# Substitutions at the interface of an antibody Fv with an Xre-family regulator

## The starting design

The target was an Xre-family transcriptional regulator from Zhongshania sp., or possibly one domain of it. All structures were computed, and every statement about binding came from a prediction rather than a measurement.

Target sequence: MSTPNDSVFKLRLQQTRKLRELSQDELANKAELPSTTISHFESGKRKPSFDNLRKLADALEVSIDYLMGRTNKLSGNQSTEAEIFRDYENLTDDDRELARDFMARLAKRKKDK

Starting Fv: VH: DVQLQESGPSLVKPSQTLSLTCSVTGDSITNGMWSWIRKFPGNRLEYMGYVFDEDNKKYNPSLKSRISITRDTSKNQYYLDLNSVTTEDTATYYCANLDQSYWGQGTLVTVSA VL: DIVLTQSPATLSVTPGNSVSLSCRASQSVDDDLHWYQQKSHESPRLLIKFADERESGIPSRFSGSGSGTDFTLSINSVETEDFGMYFCQQDNRLPFTFGGGTKLEIK

This is the structural model for those sequences.
């Protein structure tokens, strides 16, 4: 079972779409998703993939963390974890490996204390 | 259990400002479209507007110059101020969050000399 | 503003019979059309959201259909507790609007 609450995602998707004054079709077009897909996400008939979440967050000008209920900040101020995750996804494969190794070493330092 | 409760005067004189408070318990107002809706004699409902946060508010254009909706997150309350009322503003006023189907009991406000 | 036109204005029915209430929008609202029941001295009660999704706790005799501009609320085998006002409401575009209502009364 997913850790994020599905009811929070549905609620925030609806709310932010209305705040941005977009119809379901307009959001779908802006997010480059099929038009029926927004209705299915808002009703809970489908769960979004991570790629869908990214497209929705970009189109709505909010963070993925906001849509998932991990923060109450609507826009502009994203959690540090979300920023790190986006930076990680934008790395090359080699740089991702370096980032993972660095984080693992920092985690071991905490244990040794 | 979420509860919304309207409070304020039941009688207001023409040209005065109608001021109402919605007290919310069981949920936080730090997120959501917290709205005021009124029902006129004759069963006509009018959406007056919402506050989401200090930067995200929208009012019905028919009321734009007279209406202000504000919030106080430390008290978990939000407010309606309607300026320059006339007898045509006599209605039952509801605080509501339509997305979560929260409604207050409603309070009848009569505008009369 | 999006105008929601409900018909009929009044619907008289004998308990046990079925009825349909109509809501027509002046422009498309996709499926952002919701149905409320309101009885005297009560707050509106959500019945159907997004045109066809029954709210939790609402009896299965209530159903909704439609999309775009034409919407229908159906009540199969009306019960005495169902009499009252019914409103459609759109939240596709600001300002959000309500229909003028249909009064369901005993015949």
């Amino acid at each position: 079972m997913s850790t994020p609450n599905d009811s929070v995602f549905k609620l925030r998707l609806q709310q932010t779409r209305k705040l941005r004054e977009l119809s379901q079709d307009e959001l779908a077009n802006k997010a480059e998703l099929p038009s029926t897909t927004i209705s299915h996400f808002e009703s809970g008939k489908r769960k979004p993939s991570f790629d869908n979440l990214r497209k929705l967050a970009d189109a709505l000008e909010v963070s993925i963390d906001y849509l998932m209920g991990r923060t109450n900040k609507l826009s502009g101020n994203q959690s540090t974890e979300a920023e790190i995750f986006r930076d990680y996804e934008n790395l090359t494969d080699d740089d991702r490996e370096l980032a993972r190794d660095f984080m693992a070493r920092l985690a071991k330092r905490k244990k040794d204390k | 259990d979420v509860q919304l409760q309207e409070s304020g005067p039941s009688l207001v004189k023409p040209s005065q400002t109608l001021s109402l408070t919605c007290s919310v318990t069981g949920d936080s107002i730090t997120n959501g479209m917290w709205s005021w809706i009124r029902k006129f004699p004759g069963n006509r409902l009018e959406y007056m507007g919402y506050v989401f946060d200090e930067d995200n508010k929208k009012y019905n254009p028919s009321l734009k110059s007279r209406i202000s909706i504000t919030r106080d997150t430390s008290k978990n309350q939000y407010y309606l101020d309607l300026n320059s009322v006339t007898t045509e503003d006599t209605a039952t006023y509801y605080c509501a969050n339509l997305d979560q189907s929260y409604w207050g009991q409603g309070t009848l406000v009569t505008v009369s000399a | 503003d999006i105008v929601l036109t409900q018909s009929p204005a009044t619907l008289s029915v004998t308990p046990g019979n079925s009825v349909s209430l109509s809501c027509r929008a002046s422009q498309s609202v996709d499926d952002d059309l919701h149905w409320y029941q309101q009885k005297s001295h009560e707050s509106p009660r959500l019945l159907i959201k997004f045109a066809d999704e029954r709210e939790s706790g609402i009896p299965s005799r209530f159903s909704g259909s439609g999309s775009g501009t034409d919407f229908t609320l159906s009540i199969n085998s009306v019960e005495t507790e169902d009499f009252g006002m019914y409103f459609c409401q759109q939240d596709n575009r600001l300002p959000f609007t309500f229909g003028g209502g249909t009064k369901l009364e005993i015949k």

Residues are numbered sequentially along each chain, with H: marking the heavy chain, L: the light chain and no prefix the target.

The Fv sat across the target helix running from Leu11 to Leu19. Lys18 formed salt bridges with H:Asp99 and L:Asp91 and lay against H:Met33 and L:Phe96. H:Tyr50 and H:Phe52 covered Leu19, while L:Phe50 rested on Gln14. Further salt bridges joined L:Asp32 to Arg17, H:Lys58 to Glu21 and L:Arg93 to Glu26. L:Asp30 and L:Asp32 lay near like charges, Asp25 and Glu42 respectively.

Each mutant was made from the running best and compared with it, and its substitutions were kept only if predicted binding improved.

## The loops around Arg17 and Lys18

With glutamate in place of L:Asp32, the Fv was predicted to bind the target as before. The longer acid kept both the salt bridge to Arg17 and the proximity to Glu42, so the balance of charges probably changed little. L:Asp30 lost its hydrogen bond to the Gln24 backbone.

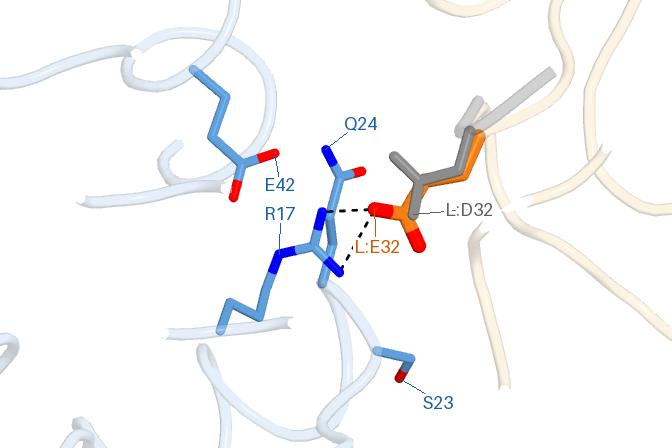
Glutamate in place of L:Asp32 near Arg17, Ser23, Gln24 and Glu42, with the old side chain gray, the new one orange and target residues blue. Each close-up shows one of several predicted models, with close polar atoms joined by dashes; the text counts only contacts that most of the models share.

Introducing leucine in place of H:Asp99 and asparagine in place of L:Asp31 greatly increased predicted affinity, and this mutant became the running best. The leucine gave up the salt bridge to Lys18 but nestled against Gln14, Gln15 and Lys18, whose side-chain carbons can offer a nonpolar surface. Lys18 found another acidic partner in L:Asp32. L:Asn31 kept the hydrogen bond to Gln24 and lost the one to Ser39. Better packing and a less acidic CDR-L1 may both have helped.

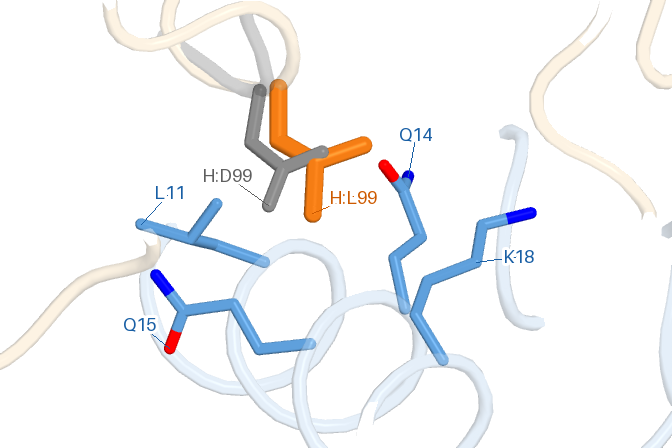
Leucine in place of H:Asp99, with Leu11, Gln14, Gln15 and Lys18.

Tryptophan in place of L:Asp91, together with phenylalanine in place of L:Asn92, left modelled binding essentially unchanged. The tryptophan kept a backbone hydrogen bond to Lys18 but lost the salt bridge and packing, and L:Asp32 let go of Arg17. The phenylalanine settled against Ser23, which may have offset these losses.

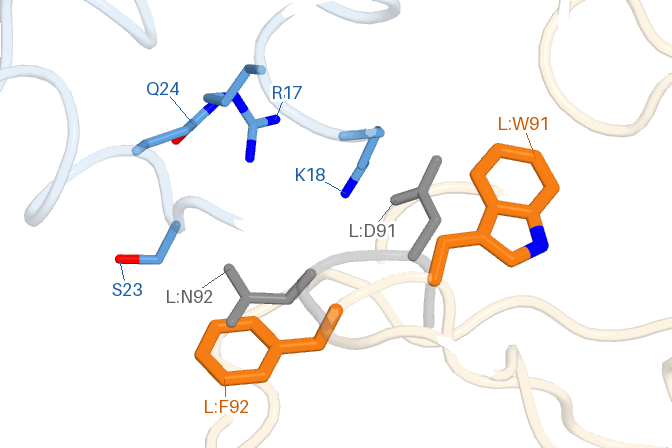
Tryptophan in place of L:Asp91 and phenylalanine in place of L:Asn92, with Arg17, Lys18, Ser23 and Gln24.

## The heavy-chain rim and CDR-L3

In silico, the mutant with serine in place of both H:Gly32 and H:Lys58 was on par with the running best. H:Ser32 only grazed Gln15, as the glycine had, and the salt bridge from H:Lys58 to Glu21 disappeared. Such pairs can be worth little when water competes for both charges.

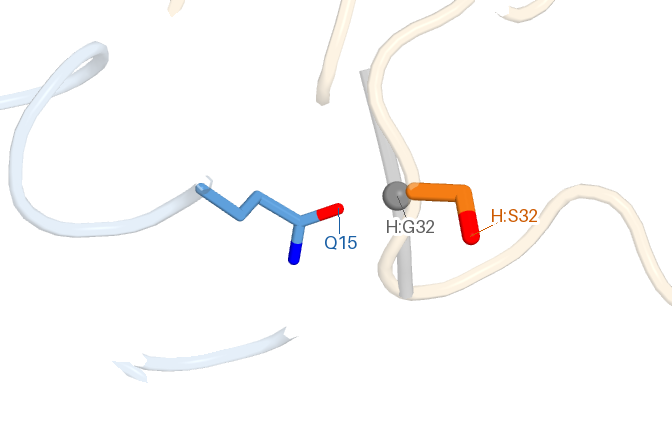
Serine in place of H:Gly32, with Gln15.

Glycine in place of H:Asn31 was also expected to make no real difference to binding. It removed hydrogen bonds to Gln15 and Tyr66 and left no persistent contact, suggesting that these bonds contributed little.

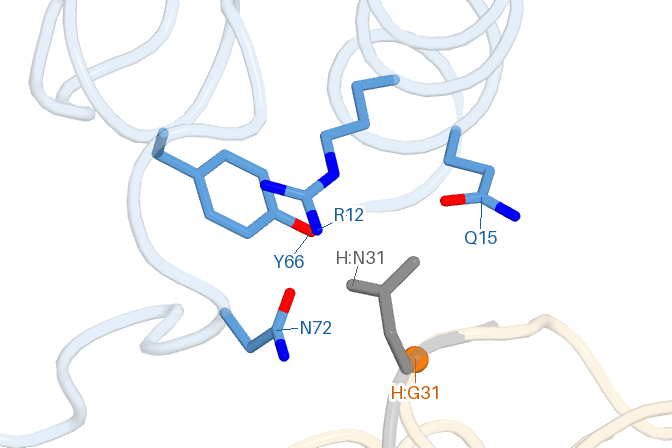
Glycine in place of H:Asn31, with Arg12, Gln15, Tyr66 and Asn72.

Given aspartate in place of L:Asn92, the Fv was predicted to bind more readily, and this mutant became the running best. The asparagine had only brushed Lys18 and Ser23. The aspartate formed a salt bridge and a backbone hydrogen bond with Arg17, lay against Ser23 and hydrogen-bonded to the Gln24 backbone. Because the two side chains are nearly the same shape, the gain probably came from placing a negative charge beside Arg17.

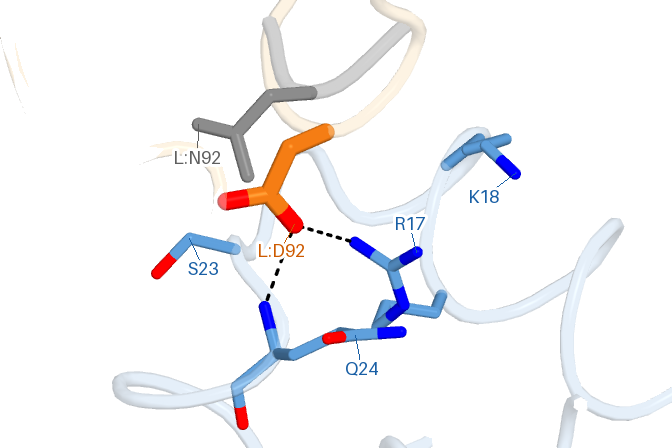
Aspartate in place of L:Asn92, with Arg17, Lys18, Ser23 and Gln24.

## The face around Gln14 and Gln15

Introducing asparagine in place of H:Leu99 decreased predicted affinity. A hydrogen bond to Lys18 replaced the leucine's packing against Leu11, Gln14, Gln15 and Lys18, and apparently could not make up for it. This implied that the leucine had contributed to the earlier gain.

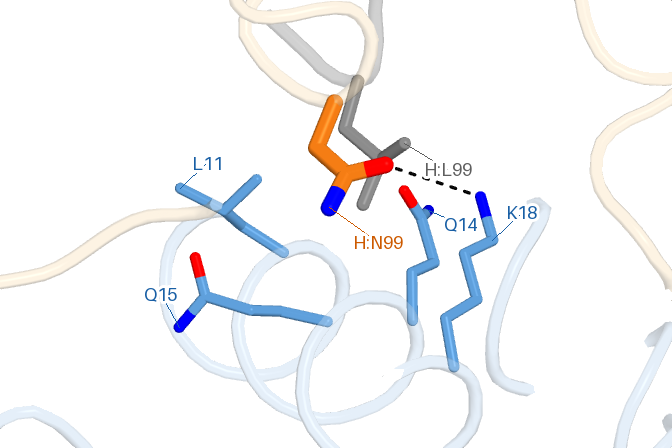
Asparagine in place of H:Leu99, with Leu11, Gln14, Gln15 and Lys18.

Tyrosine in place of H:Leu99 sharply weakened modelled binding. It touched the same target residues as leucine, so its own contacts did not explain the drop. Elsewhere, L:Asp52 lost a salt bridge to Lys45 and L:Asp30 a hydrogen bond to the Asp25 backbone, hinting that the larger ring shifted the light chain's fit.

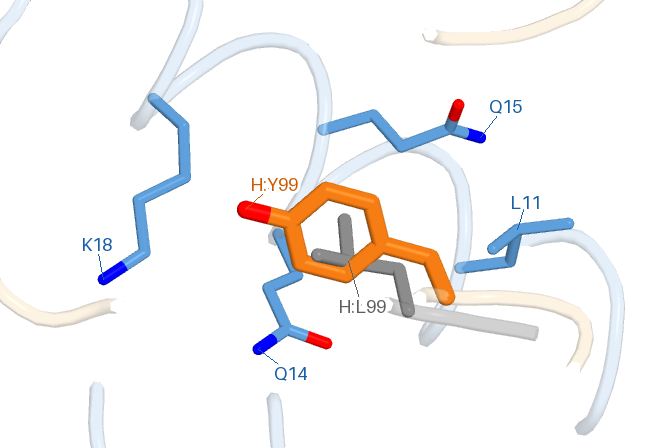
Tyrosine in place of H:Leu99, with Leu11, Gln14, Gln15 and Lys18.

The computed affinity of the mutant with isoleucine in place of H:Met33 and proline in place of L:Asp32 matched the running best. The isoleucine added Leu19 to the methionine's contacts with Gln15 and Lys18. The proline leaned on Gln24, giving up salt bridges to Arg17 and Lys18 but removing the like charge near Glu42. Gains and losses may have cancelled.

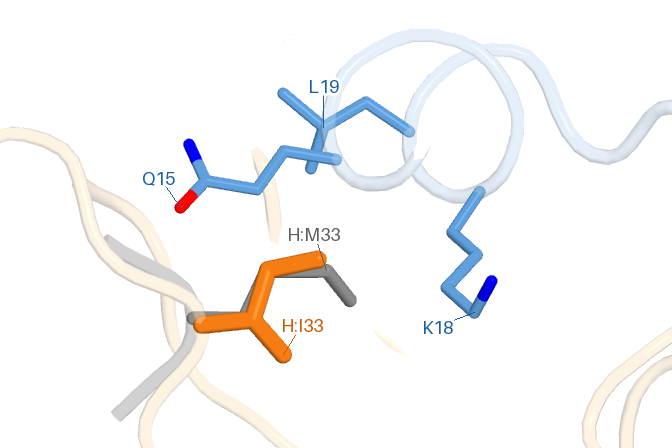
Isoleucine in place of H:Met33, with Gln15, Lys18 and Leu19.

Tyrosine in place of L:Phe50 was expected to make binding weaker. The phenylalanine had lain against Gln14, Glu42 and Ser43, whereas the tyrosine made only a hydrogen bond to Gln14. The salt bridge from L:Asp52 to Lys45 also went. Accommodating the hydroxyl probably cost the ring its close fit.

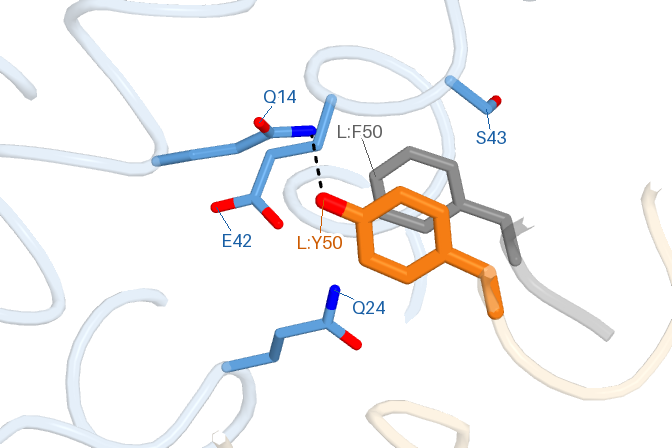
Tyrosine in place of L:Phe50, with Gln14, Gln24, Glu42 and Ser43.

## The Leu19 patch and the interface edges

With proline in place of H:Tyr50, the Fv was predicted to bind far less readily. The tyrosine's contact with Leu19 vanished, and H:Phe52 came away from Leu74. New CDR-H1 contacts with Arg12, Gln15 and Asn72 did not compensate. Besides removing the ring, proline may have distorted the strand supporting CDR-H2.

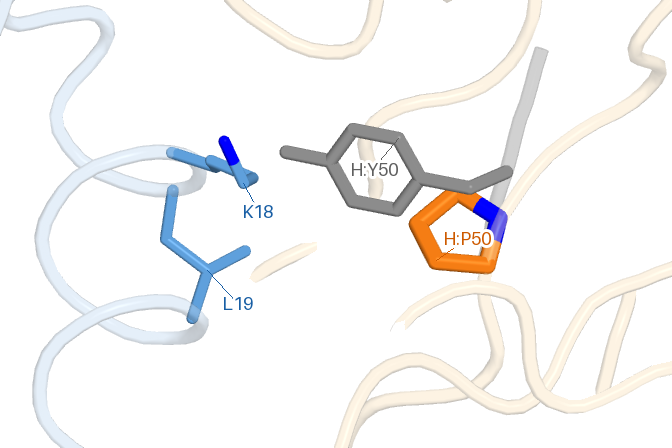
Proline in place of H:Tyr50, with Lys18 and Leu19.

Introducing leucine in place of H:Met33 and asparagine in place of L:Asp30 increased predicted affinity, and this mutant became the running best. The leucine stayed against Lys18 and traded Gln15 for the more hydrophobic Leu19. The asparagine kept its contact with Gln24 and hydrogen-bonded to Asp25, where two acids had previously faced each other. L:Asp91 lost its salt bridge to Lys18. Relieved repulsion and better packing were both plausible causes, but neither substitution was tested alone.

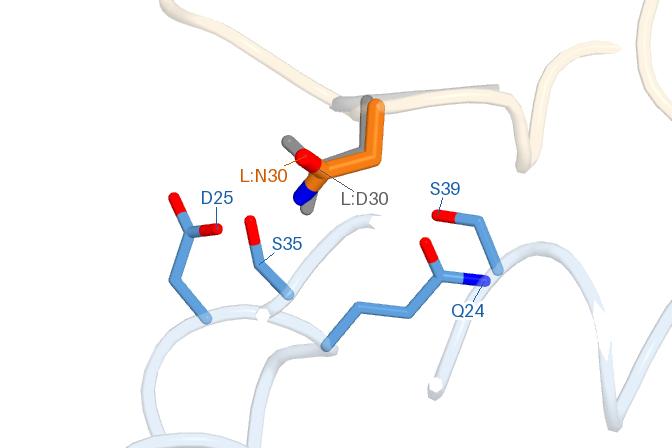
Asparagine in place of L:Asp30, with Gln24, Asp25, Ser35 and Ser39.

Aspartate in place of H:Tyr50 weakened modelled binding. Like proline, it made no lasting target contact, and although H:Lys58 now reached Leu19, the loss remained. Both results suggested that Leu19 was best covered by a large, mostly nonpolar side chain here.

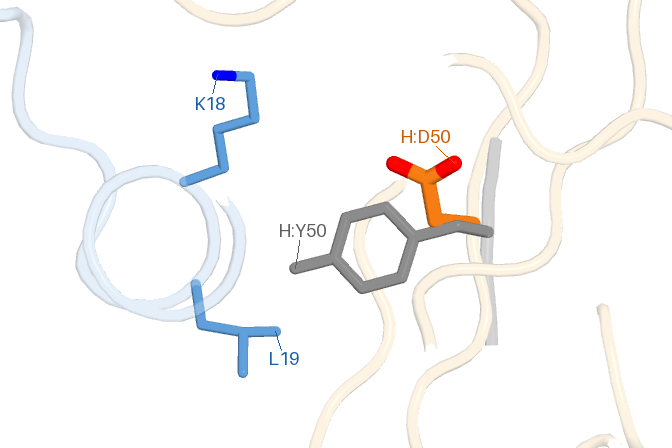
Aspartate in place of H:Tyr50, with Lys18 and Leu19.

In silico, the mutant with serine in place of H:Gly32 and isoleucine in place of H:Asn56 was level with the running best. The serine hydrogen-bonded to Gln15 this time. The isoleucine, like the asparagine, only skimmed Leu19 and Leu74, probably too distantly for its hydrophobicity to count.

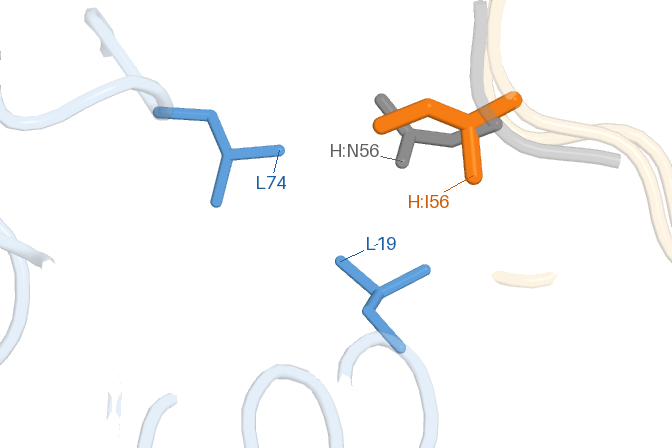
Isoleucine in place of H:Asn56, with Leu19 and Leu74.

Combining leucine in place of H:Gly32 with aspartate in place of L:Glu53 was expected to leave binding much as it was. The leucine hardly reached Leu11 and Gln15, and the shorter acid drew back from Ser43. H:Leu33 lost its packing against Lys18 and Leu19, while new CDR-H1 contacts with Gln15 and Asn72 perhaps compensated.

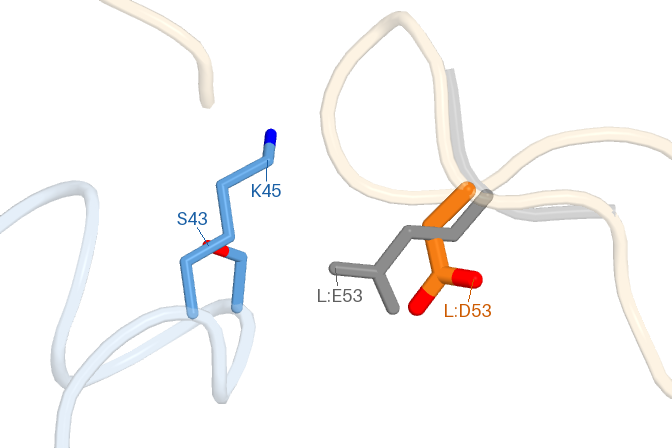
Aspartate in place of L:Glu53, with Ser43 and Lys45.

Carrying arginine in place of H:Lys58, the Fv was predicted to bind as before. The arginine preserved the positive charge and reproduced the lysine's packing and salt bridge with Glu21.

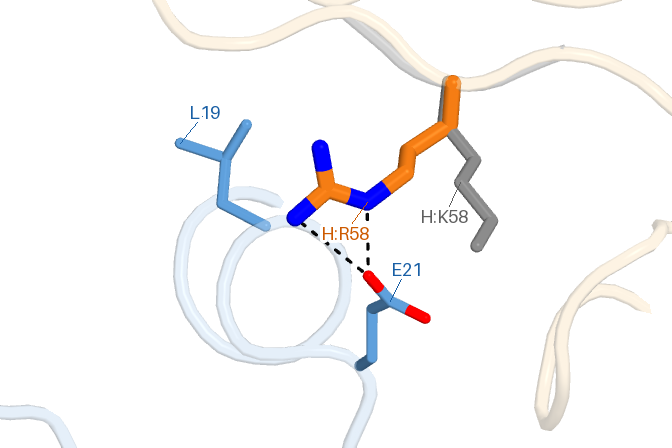
Arginine in place of H:Lys58, with Leu19 and Glu21.

Introducing leucine in place of H:Phe52 decreased predicted affinity. The ring had spanned Leu19 and Leu74, but the leucine reached only Leu19, and H:Leu33 slipped off that residue. Hydrophobicity without the ring's reach seemed insufficient.

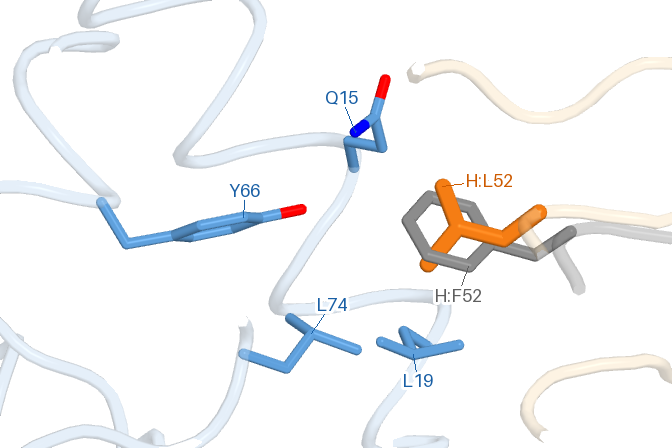
Leucine in place of H:Phe52, with Gln15, Leu19, Tyr66 and Leu74.

Serine in place of H:Lys58, this time alone, left modelled binding about the same. All steady contact with Glu21 was lost, supporting the earlier suggestion that this salt bridge was dispensable.

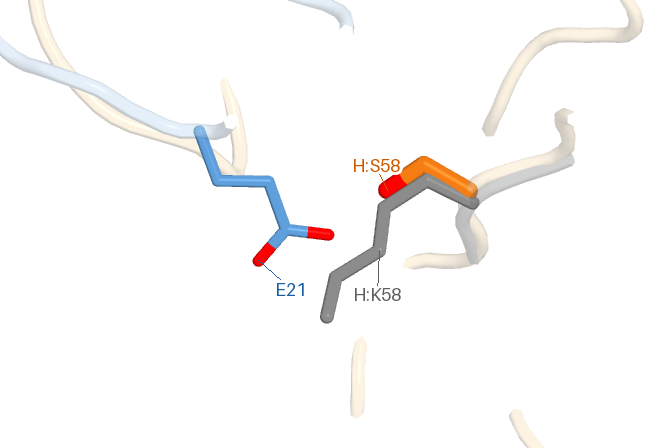
Serine in place of H:Lys58, with Glu21.

## The final complex

The best design overall carried leucine in place of both H:Met33 and H:Asp99, asparagine in place of both L:Asp30 and L:Asp31, and aspartate in place of L:Asn92. It was predicted to bind far better than the starting Fv, and its interface was modelled with confidence.

Final Fv: VH: DVQLQESGPSLVKPSQTLSLTCSVTGDSITNGLWSWIRKFPGNRLEYMGYVFDEDNKKYNPSLKSRISITRDTSKNQYYLDLNSVTTEDTATYYCANLLQSYWGQGTLVTVSA VL: DIVLTQSPATLSVTPGNSVSLSCRASQSVNNDLHWYQQKSHESPRLLIKFADERESGIPSRFSGSGSGTDFTLSINSVETEDFGMYFCQQDDRLPFTFGGGTKLEIK

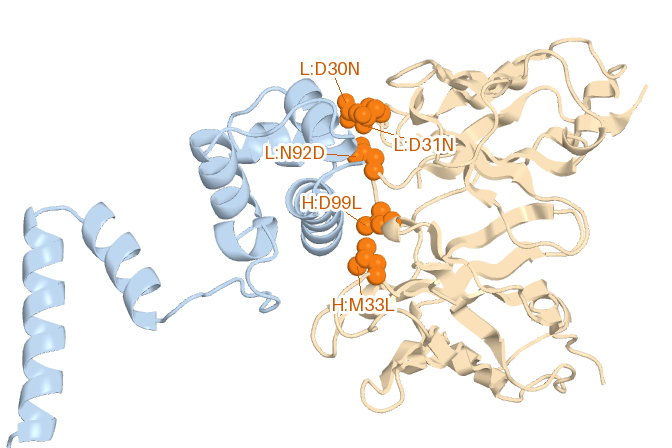
The whole final complex, with the target pale blue, the binder pale orange and side chains that differ from the start shown as orange spheres.

## What the target wants from a binder

The predictions favored close nonpolar packing along the target helix. Leucine suited H:99, against Gln14, Gln15 and Lys18, better than polar asparagine or bulky tyrosine. The aromatic rings of H:Tyr50 and H:Phe52 were preferred over Leu19, with the latter also reaching Leu74, and L:Phe50 was best left without a hydroxyl.

Among polar contacts, the predictions favored an acid at L:92 beside Arg17. Neutral amides at L:30 and L:31 near Gln24 and Asp25, and leucine at H:33, also belonged to improved designs, although each arrived with another substitution. H:Asn31 and H:Lys58 could lose their contacts at little predicted cost, and changes at H:32, H:56, L:32, L:53 and L:91 brought no net gain in the mutants tried.

The changes to avoid, by these predictions, were those that traded packing for a hydrogen bond, enlarged H:99 to a ring or stripped aromatic cover from Leu19 and Leu74.